Mutations in a minibinder against a bacterial GAF domain-containing protein

The surface covered by this binder had two neighboring parts: a largely hydrophobic ridge of proline, valine and isoleucine side chains, and a hollow floored by strands rich in small residues. It belonged to our target, a bacterial GAF domain-containing protein.

The target sequence: MFEKNTEHQQWLEDSIANLDAAAGTIHVQRGEDLYLSAALRIPEPVLAIVAHVSHGKGMAGAAQLSKTPVQTCNLQDDKSGYIRPGAKAVGAQAAIAIPLLSKAGDVMAVVGFAWQKEGDPAEWVAQAPFPAKLAELTARLQAV

The starting minibinder, 70 residues long: GPKYREVEAKDPNGKTYTIEVKEDEDPEFQKATTLLAKSALQYLGKYKNPTNEEVQRYHNFLKLILIMHM

A model of the two together, with the target as the first chain:
């Protein structure tokens, strides 16, 4: 399906527990595109679809282009990333895509987390110890 | 108004669920969201007898994963 990276998977397991997220991903950049290297709590048919992210596609691609985190607080039932008020009636959701940058400022990877609760992912990922965990993964990607 | 289609799917025990899938102009996204209706049932079928609302909510959550990456 995808080339699983054992270190990325372990990092993701530790991080998802810390953040209390419902699902998580790590995609590494190869060329212009992003390729799945680790995933948690995502069914196989979905993994097959999201294993390859073309340049600039989805929230992950938006984070790749902007080189800053991209998040949604509530989601509509469409793919626009636009959150409409009615989404809360079905179930609160939140997601964030965080690009990991080399010292040169190039995107090396994008990590993604999704929750089945309303809130502000930027606030959640700013809480210790997650920033240190993110820095550790970033340093490992830089060394390869 | 919004354009939805109903997708019928069965869990591993043969119980039928009706899932609303919003139509989308992108045929690949539409195909993916339709496929996810079955995936939602297979995943939740590990937990006894979900309600139709629970299946719909999980389908919407999987759609979020697509939005993150498509």
């Amino acid at each position: 399906m995808f080339e699983k990276n054992t270190e990325h998977q372990q990092w993701l397991e530790d991080s998802i527990a810390n953040l209390d997220a419902a699902a998580g991903t790590i995609h590494v950049q190869r060329g212009e595109d992003l390729y799945l290297s680790a995933a948690l709590r995502i069914p196989e048919p979905v993994l097959a679809i999201v294993a390859h992210v073309s340049h600039g596609k989805g929230m992950a691609g938006a984070a790749q282009l902007s080189k800053t985190p991209v998040q949604t607080c509530n989601l509509q039932d469409d793919k626009s990333g636009y959150i409409r008020p009615g989404a809360k009636a079905v179930g609160a959701q939140a997601a964030i895509a965080i690009p990991l940058l080399s010292k040169a400022g190039d995107v090396m990877a994008v990590v993604g987390f999704a929750w089945q609760k309303e809130g502000d992912p930027a606030e959640w990922v700013a809480q210790a110890p997650f920033p240190a965990k993110l820095a550790e993964l970033t340093a490992r990607l830089q060394a390869v | 108004g919004p354009k939805y289609r109903e997708v019928e799917a069965k869990d591993p025990n043969g119980k039928t669920y009706t899932i609303e899938v919003k139509e989308d102009e992108d045929p690949e996204f539409q195909k993916a969201t339709t496929l996810l209706a079955k995936s939602a049932l297979q995943y939740l079928g590990k937990y006894k007898n979900p309600t139709n609302e629970e299946v719909q909510r999980y389908h919407n959550f999987l759609k979020l994963i697509l939005i993150m990456h498509m």

The binder met this surface mostly through its second helix, with some help from its first. Every structure and binding effect that follows was computed, and however plausible, none was measured. We will compare each variant with the running best on which it was built, initially the starting design. Mutated residues are always the binder's, and the partners they contact are the target's.

1. For p.Asp26Trp/p.Ile65Phe, the predicted change in binding was a large decrease. Ile65 had rested on target Val46, whereas phenylalanine reached Ala23, Thr25, Ile42 and Ala114, and the binder shifted its position. Residue 26 made no lasting contact in either form. The ring may have been too bulky, although the two mutations were not separated.

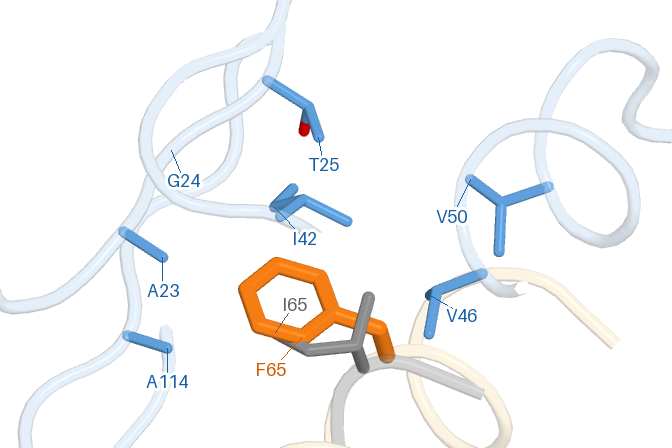
The p.Ile65Phe site, with the old side chain gray, the new one orange, and target residues including Thr25, Ile42 and Val46 blue. Dashes in these pictures mark polar contacts in a single prediction; a bond that most other predictions lack is treated as absent in the text.

2. When introduced into this binder, p.Phe29Asp/p.Met68Gln was predicted to impair binding severely. Met68 had nestled against target Met59, Ala95 and Gly112. Glutamine kept the backbone hydrogen bonds to Met59 and Ala60 and bonded to the backbone of Ile96 and Phe113, but packed only against Ala95. Burying an amide may have cost more than those bonds repaid; position 29, off the interface, may also have contributed.

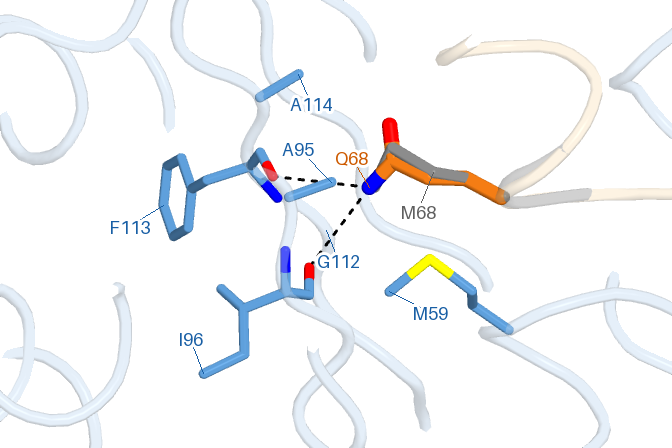
The p.Met68Gln site among target Met59, Ala95, Ile96 and Phe113.

3. Under p.Ile67Trp, the modelled interface became weaker. The backbone of Ile67 had formed a hydrogen bond with that of target Met59. Tryptophan leaned on Met59 but lost the bond, and its packing apparently did not make up the difference.

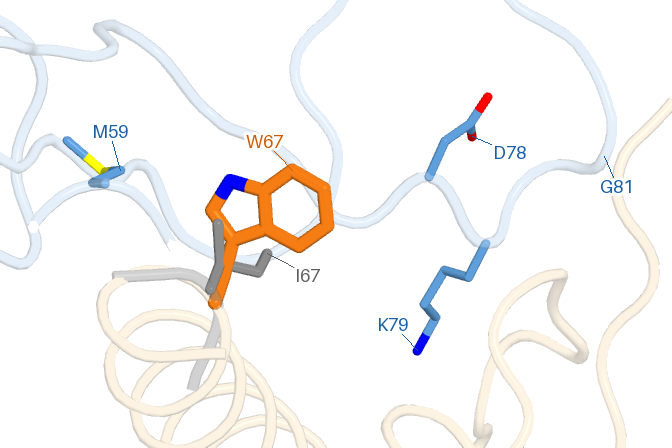
The p.Ile67Trp site beside target Met59 and Lys79.

4. The pair p.Lys22His/p.His69Ile was expected to leave the binder far less potent than the running best. Isoleucine preserved the packing of His69 against target His27, Val50 and Val53, but could not hydrogen-bond to Thr25. His22 picked up target Arg84, while binder Met68 lost Ala95. Histidine's flat shape or polarity may suit this niche, though neither mutation was tried alone.

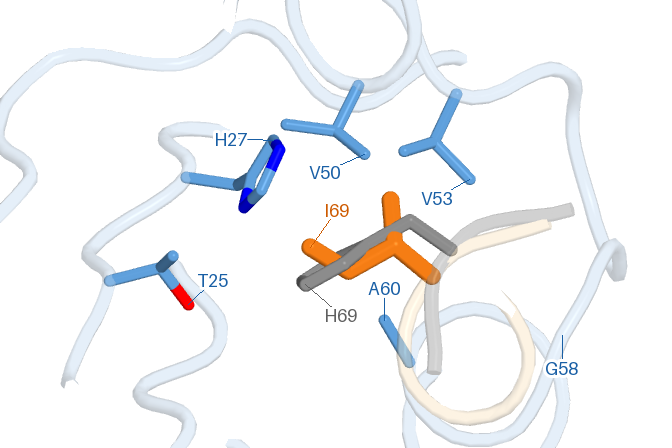
The p.His69Ile site with target Thr25, His27, Val50 and Val53.

5. Predicted affinity after p.Met68Phe was greatly reduced. The backbone bonds survived, and the ring gave up target Ala95 while adding packing against Ala60, Ile96 and Ala97. Notice that touching more need not mean fitting better: a rigid ring probably crowded a pocket to which flexible methionine could adapt.

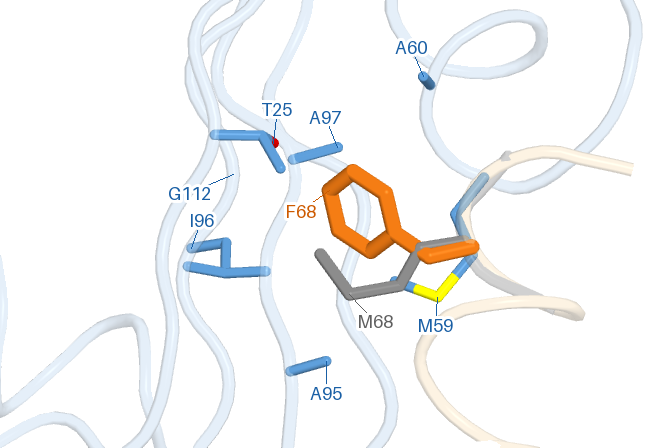
The p.Met68Phe site among target Met59, Ala60, Ile96 and Ala97.

6. The computed effect of p.Arg57His/p.Phe61Glu on binding was essentially nil. Phe61 had covered target Ala22, Ala23, Ala114 and Gln116, of which glutamate kept only Gln116. Residue 57 merely grazed the target before and after. The contacts did not explain why losing that much packing was tolerated.

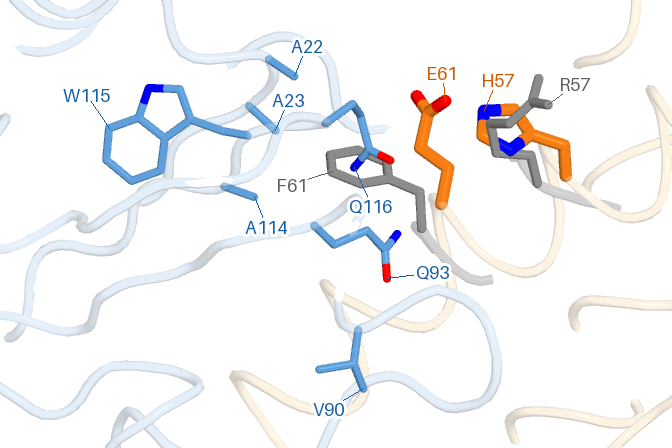
The p.Arg57His/p.Phe61Glu sites near target Ala22, Ala23, Ala114 and Gln116.

7. For p.Leu64Ile/p.Ile67Trp, the predicted change in binding was a decrease. Residue 64 kept target Gln93 but exchanged Leu75 and Ala95 for Ser80. Trp67 lay against Met59 and Lys79, again without the backbone bond. Since the tryptophan had been unfavorable alone, it could account for this result.

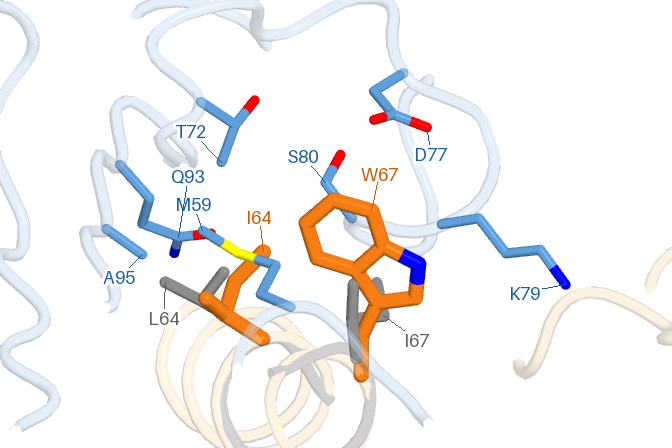
The p.Leu64Ile/p.Ile67Trp sites with target Met59, Lys79, Ser80 and Gln93.

8. Introducing p.Tyr4Arg/p.Phe29Gln had no appreciable effect on predicted binding. Tyr4 had brushed target Arg84, and arginine now put a like charge nearby, perhaps tolerated because both side chains could move in solvent. Position 29 stayed off the interface and apparently did not need its ring.

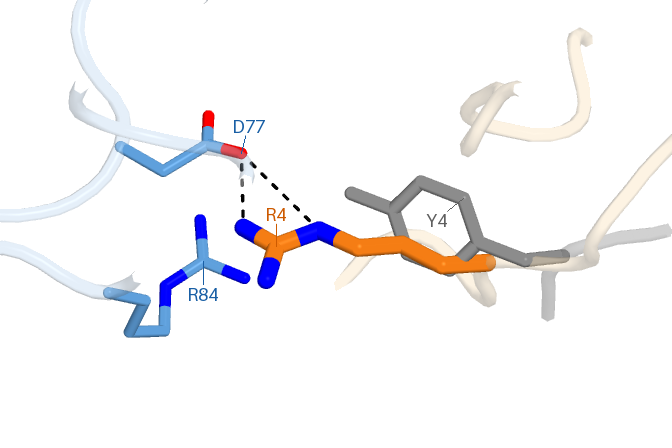
The p.Tyr4Arg site near target Asp77 and Arg84.

9. Under p.Met68Leu, the modelled interface became neither stronger nor weaker. Leucine lost target Gly112 but retained both backbone bonds and the packing against Met59 and Ala95. Set beside glutamine and phenylalanine, it suggested a pocket suited to a medium-sized aliphatic side chain. The mutation was not carried forward.

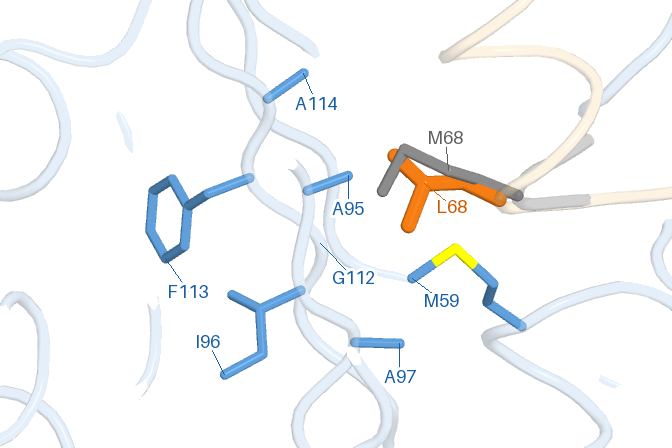
The p.Met68Leu site among target Met59, Ala95 and Gly112.

10. The pair p.Asp24Gly/p.Met68Leu was expected to make the binder less potent. Leucine sat much as before, now also touching target Ala97, and residue 24 had no stable partner. Because leucine alone had been neutral, the cost pointed to glycine or the combination, perhaps through a loosened binder loop.

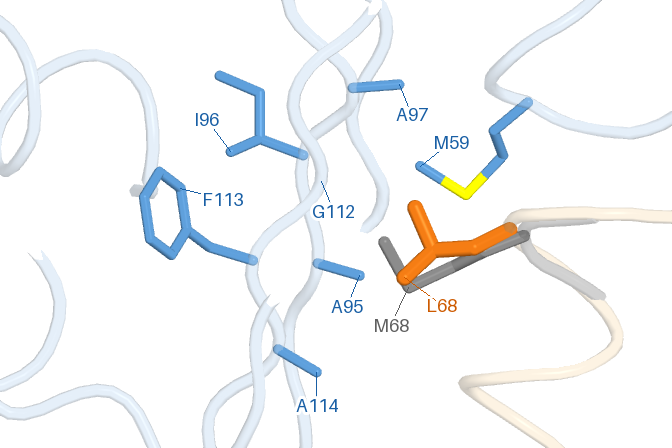
The p.Met68Leu site with target Met59, Ala95 and Ala97.

11. Predicted affinity after p.Met70Ser was reduced. The binder's terminal methionine had lain against target Ile49. Serine surrendered that contact and gained a backbone hydrogen bond with Gly58, which suggested that covering the hydrophobic ridge was worth more than the new bond.

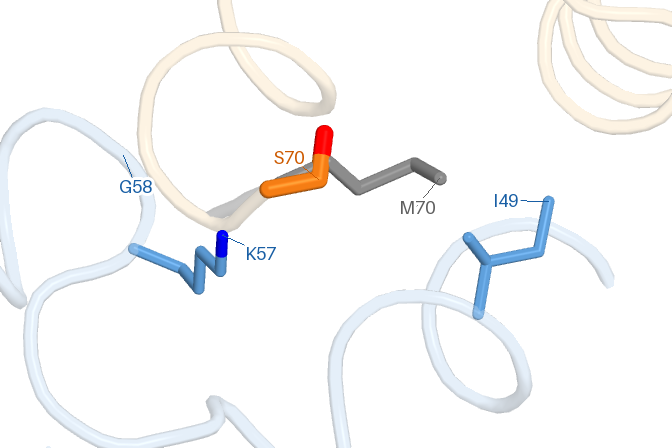
The p.Met70Ser site beside target Ile49, Lys57 and Gly58.

12. The computed effect of p.Lys22Arg/p.Leu36Ile on binding was negligible. Arginine reached target Tyr82, where lysine had held no partner, and isoleucine met Val46 just as leucine had. Both mutations conserved the side chain's chemistry, which may be why they mattered so little.

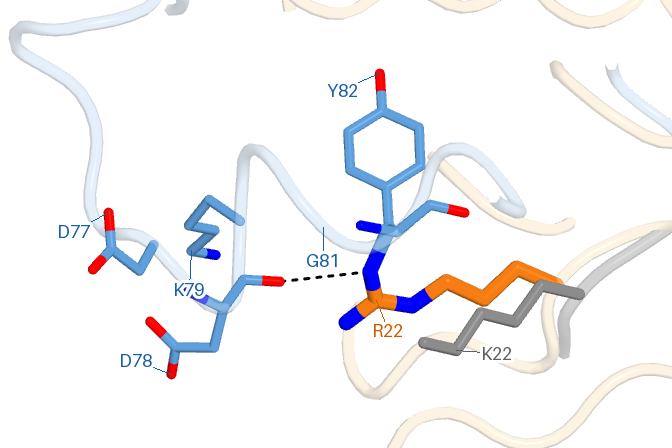
The p.Lys22Arg site near target Asp77, Asp78 and Tyr82.

13. For p.Asp24Ser, there was no real change in predicted binding. Neither side chain engaged the target consistently. The aspartate's charge thus seemed dispensable, consistent with the idea that glycine's flexibility had been the earlier difficulty.

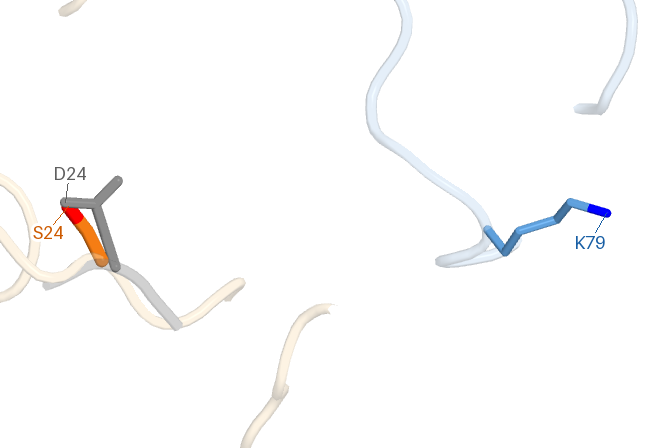
The p.Asp24Ser site with target Lys79.

14. When introduced together, p.Glu20Lys/p.Ser39Val improved predicted binding. Ser39, on the binder's first helix, had only skimmed target Pro45, whereas valine settled against both Pro43 and Pro45. Proline rings offer nonpolar faces that plausibly suit valine better than a hydroxyl. Residue 20 had no lasting contact either way, but a contribution from its charge reversal could not be excluded. This variant became the running best.

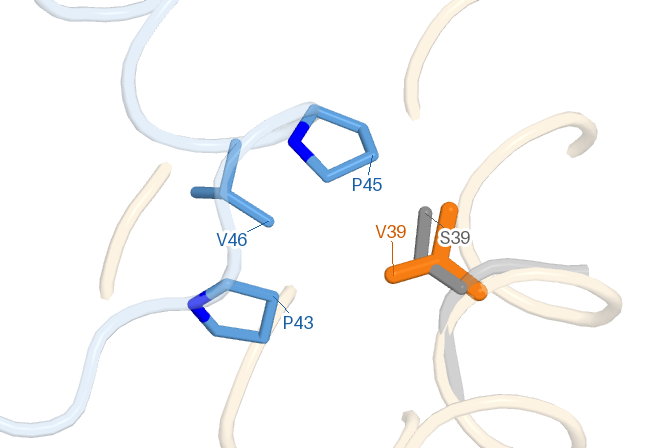
The p.Ser39Val site beside target Pro43, Pro45 and Val46.

15. Under p.Phe61Ala/p.Leu66Phe, the modelled interface became much weaker. Alanine scarcely reached the patch around target Ala114 and Trp115 that Phe61 had covered, while residue 66 stayed on Ile49. Binder Leu62 and Ile65 both lost Val46, and Ile67 lost its backbone bond. Since glutamate had been tolerated at 61, the missing ring alone seemed an insufficient explanation; alanine's small size or the added bulk at 66 may have unsettled the helix.

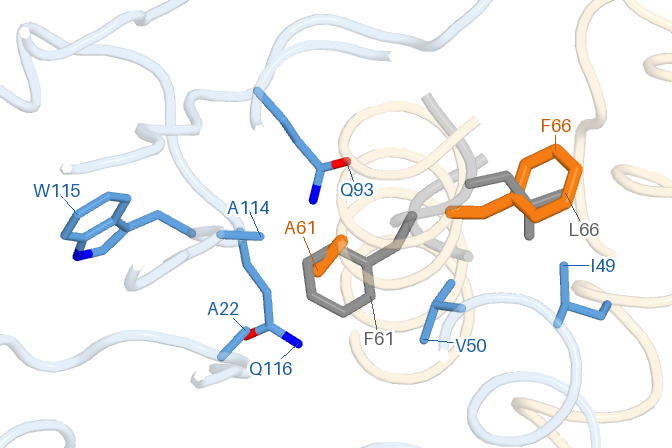
The p.Phe61Ala/p.Leu66Phe sites with target Ala22, Ile49, Ala114 and Trp115.

16. The pair p.Leu36Asp/p.Leu62Phe was expected to render the binder far less potent than the running best. Residue 36 lost its light touch on target Val46, while phenylalanine kept the partners of Leu62, Pro43 and Val46. So small a change in contacts explained little. A charge beside the nonpolar ridge, an oversized ring, or both could have been responsible.

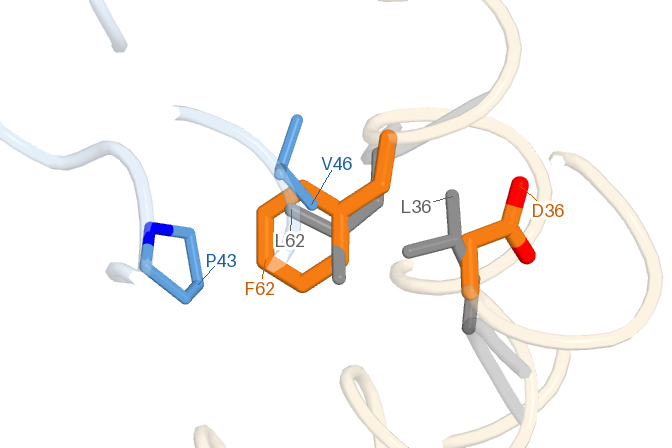
The p.Leu36Asp/p.Leu62Phe sites near target Pro43 and Val46.

17. Predicted affinity after p.Ile67Phe/p.Met70Trp was about the same. Phe67 lost the backbone bond to target Met59 and a contact with Ala87, but spread across Met59, Leu75, Asp77, Lys79 and Ser80. Trp70 kept the Ile49 contact and Gly58 backbone bond that methionine made in the running best. Broader packing may have offset the lost bond.

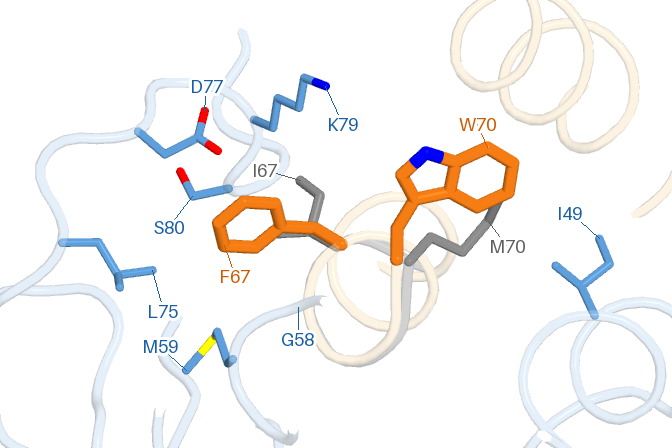
The p.Ile67Phe/p.Met70Trp sites with target Ile49, Gly58, Met59 and Leu75.

18. The computed effect of p.Leu41Ala on binding was favorable. Neither leucine nor alanine held a target contact, and binder His69 even lost its hydrogen bond to Thr25, so the contacts offered no explanation. Alanine might have let the first helix sit more comfortably within the binder. It joined Lys20 and Val39 in the running best.

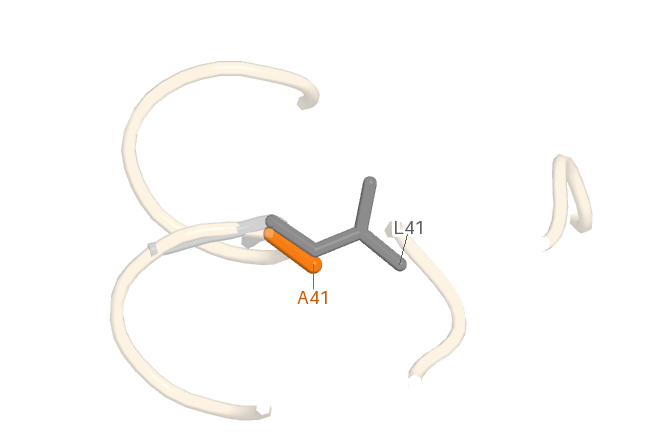
The p.Leu41Ala site, with no target residue near enough to be drawn.

19. For p.Tyr4Thr/p.Ile65Arg, the predicted change in binding was a decrease. Arginine kept target Val46, added Ile42 and hydrogen-bonded to Thr25, while binder Leu66 lost Ile49. Residue 4 had no persistent partner before or after. Placing a long, charged side chain in mostly nonpolar surroundings was the likelier cost, although it was not isolated.

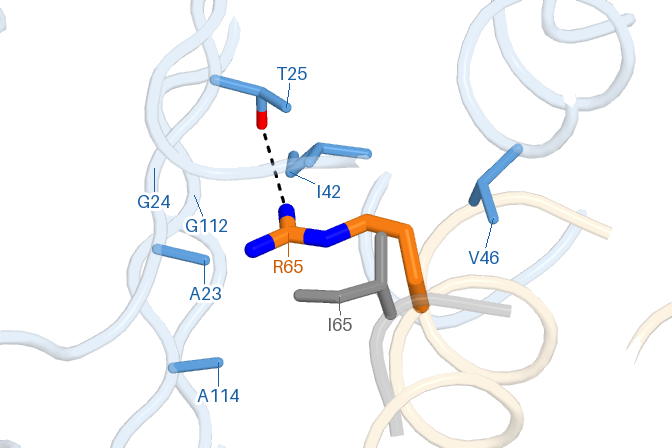
The p.Ile65Arg site among target Thr25, Ile42 and Val46.

The best design overall therefore carried p.Glu20Lys/p.Ser39Val/p.Leu41Ala. Its predicted binding ranked far above that of the starting design, and its interface was modelled with confidence.

Its sequence: GPKYREVEAKDPNGKTYTIKVKEDEDPEFQKATTLLAKVAAQYLGKYKNPTNEEVQRYHNFLKLILIMHM

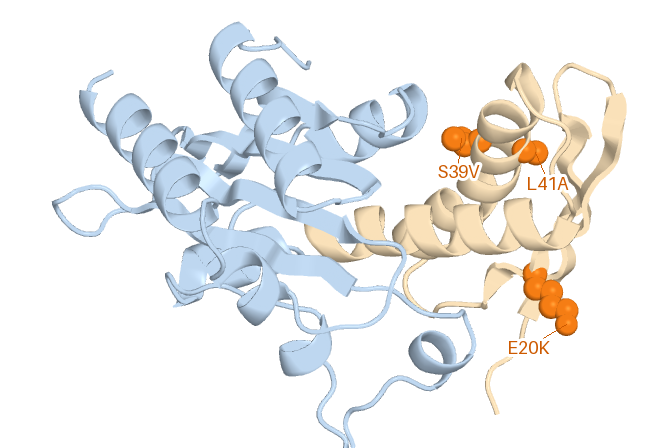
The whole final complex, with the target pale blue, the binder pale orange, and side chains that differ from the start as orange spheres.

So what did this target want from a binder? The predictions favored nonpolar cover along the target's ridge of Pro43, Pro45, Val46 and Ile49, supplied by binder Val39, Tyr43, Tyr58, Leu62, Ile65 and Leu66. In the hollow, they favored methionine or leucine at binder position 68, with backbone hydrogen bonds tying the binder's end to target Gly58, Met59 and Ala60. Binder Leu64 rested on target Ala95, and His69 against His27, Val50 and Val53, although its bond to Thr25 proved dispensable. Methionine was preferred to serine at binder position 70, and alanine to leucine at 41, away from the interface. Binder Phe61 covered a broad patch, yet a variant with glutamate there fared about as well.

The clearest things to avoid, according to the predictions, were phenylalanine at binder position 68 and tryptophan at 67. With less certainty, because the mutations came in pairs, they also disfavored glutamine at 68, isoleucine at 69, alanine at 61, glycine at 24, charges at 36 and 65, and aromatic rings at 62, 65 and 66. On the whole, they favored moderately sized hydrophobic side chains that covered the ridge and filled the hollow without crowding either.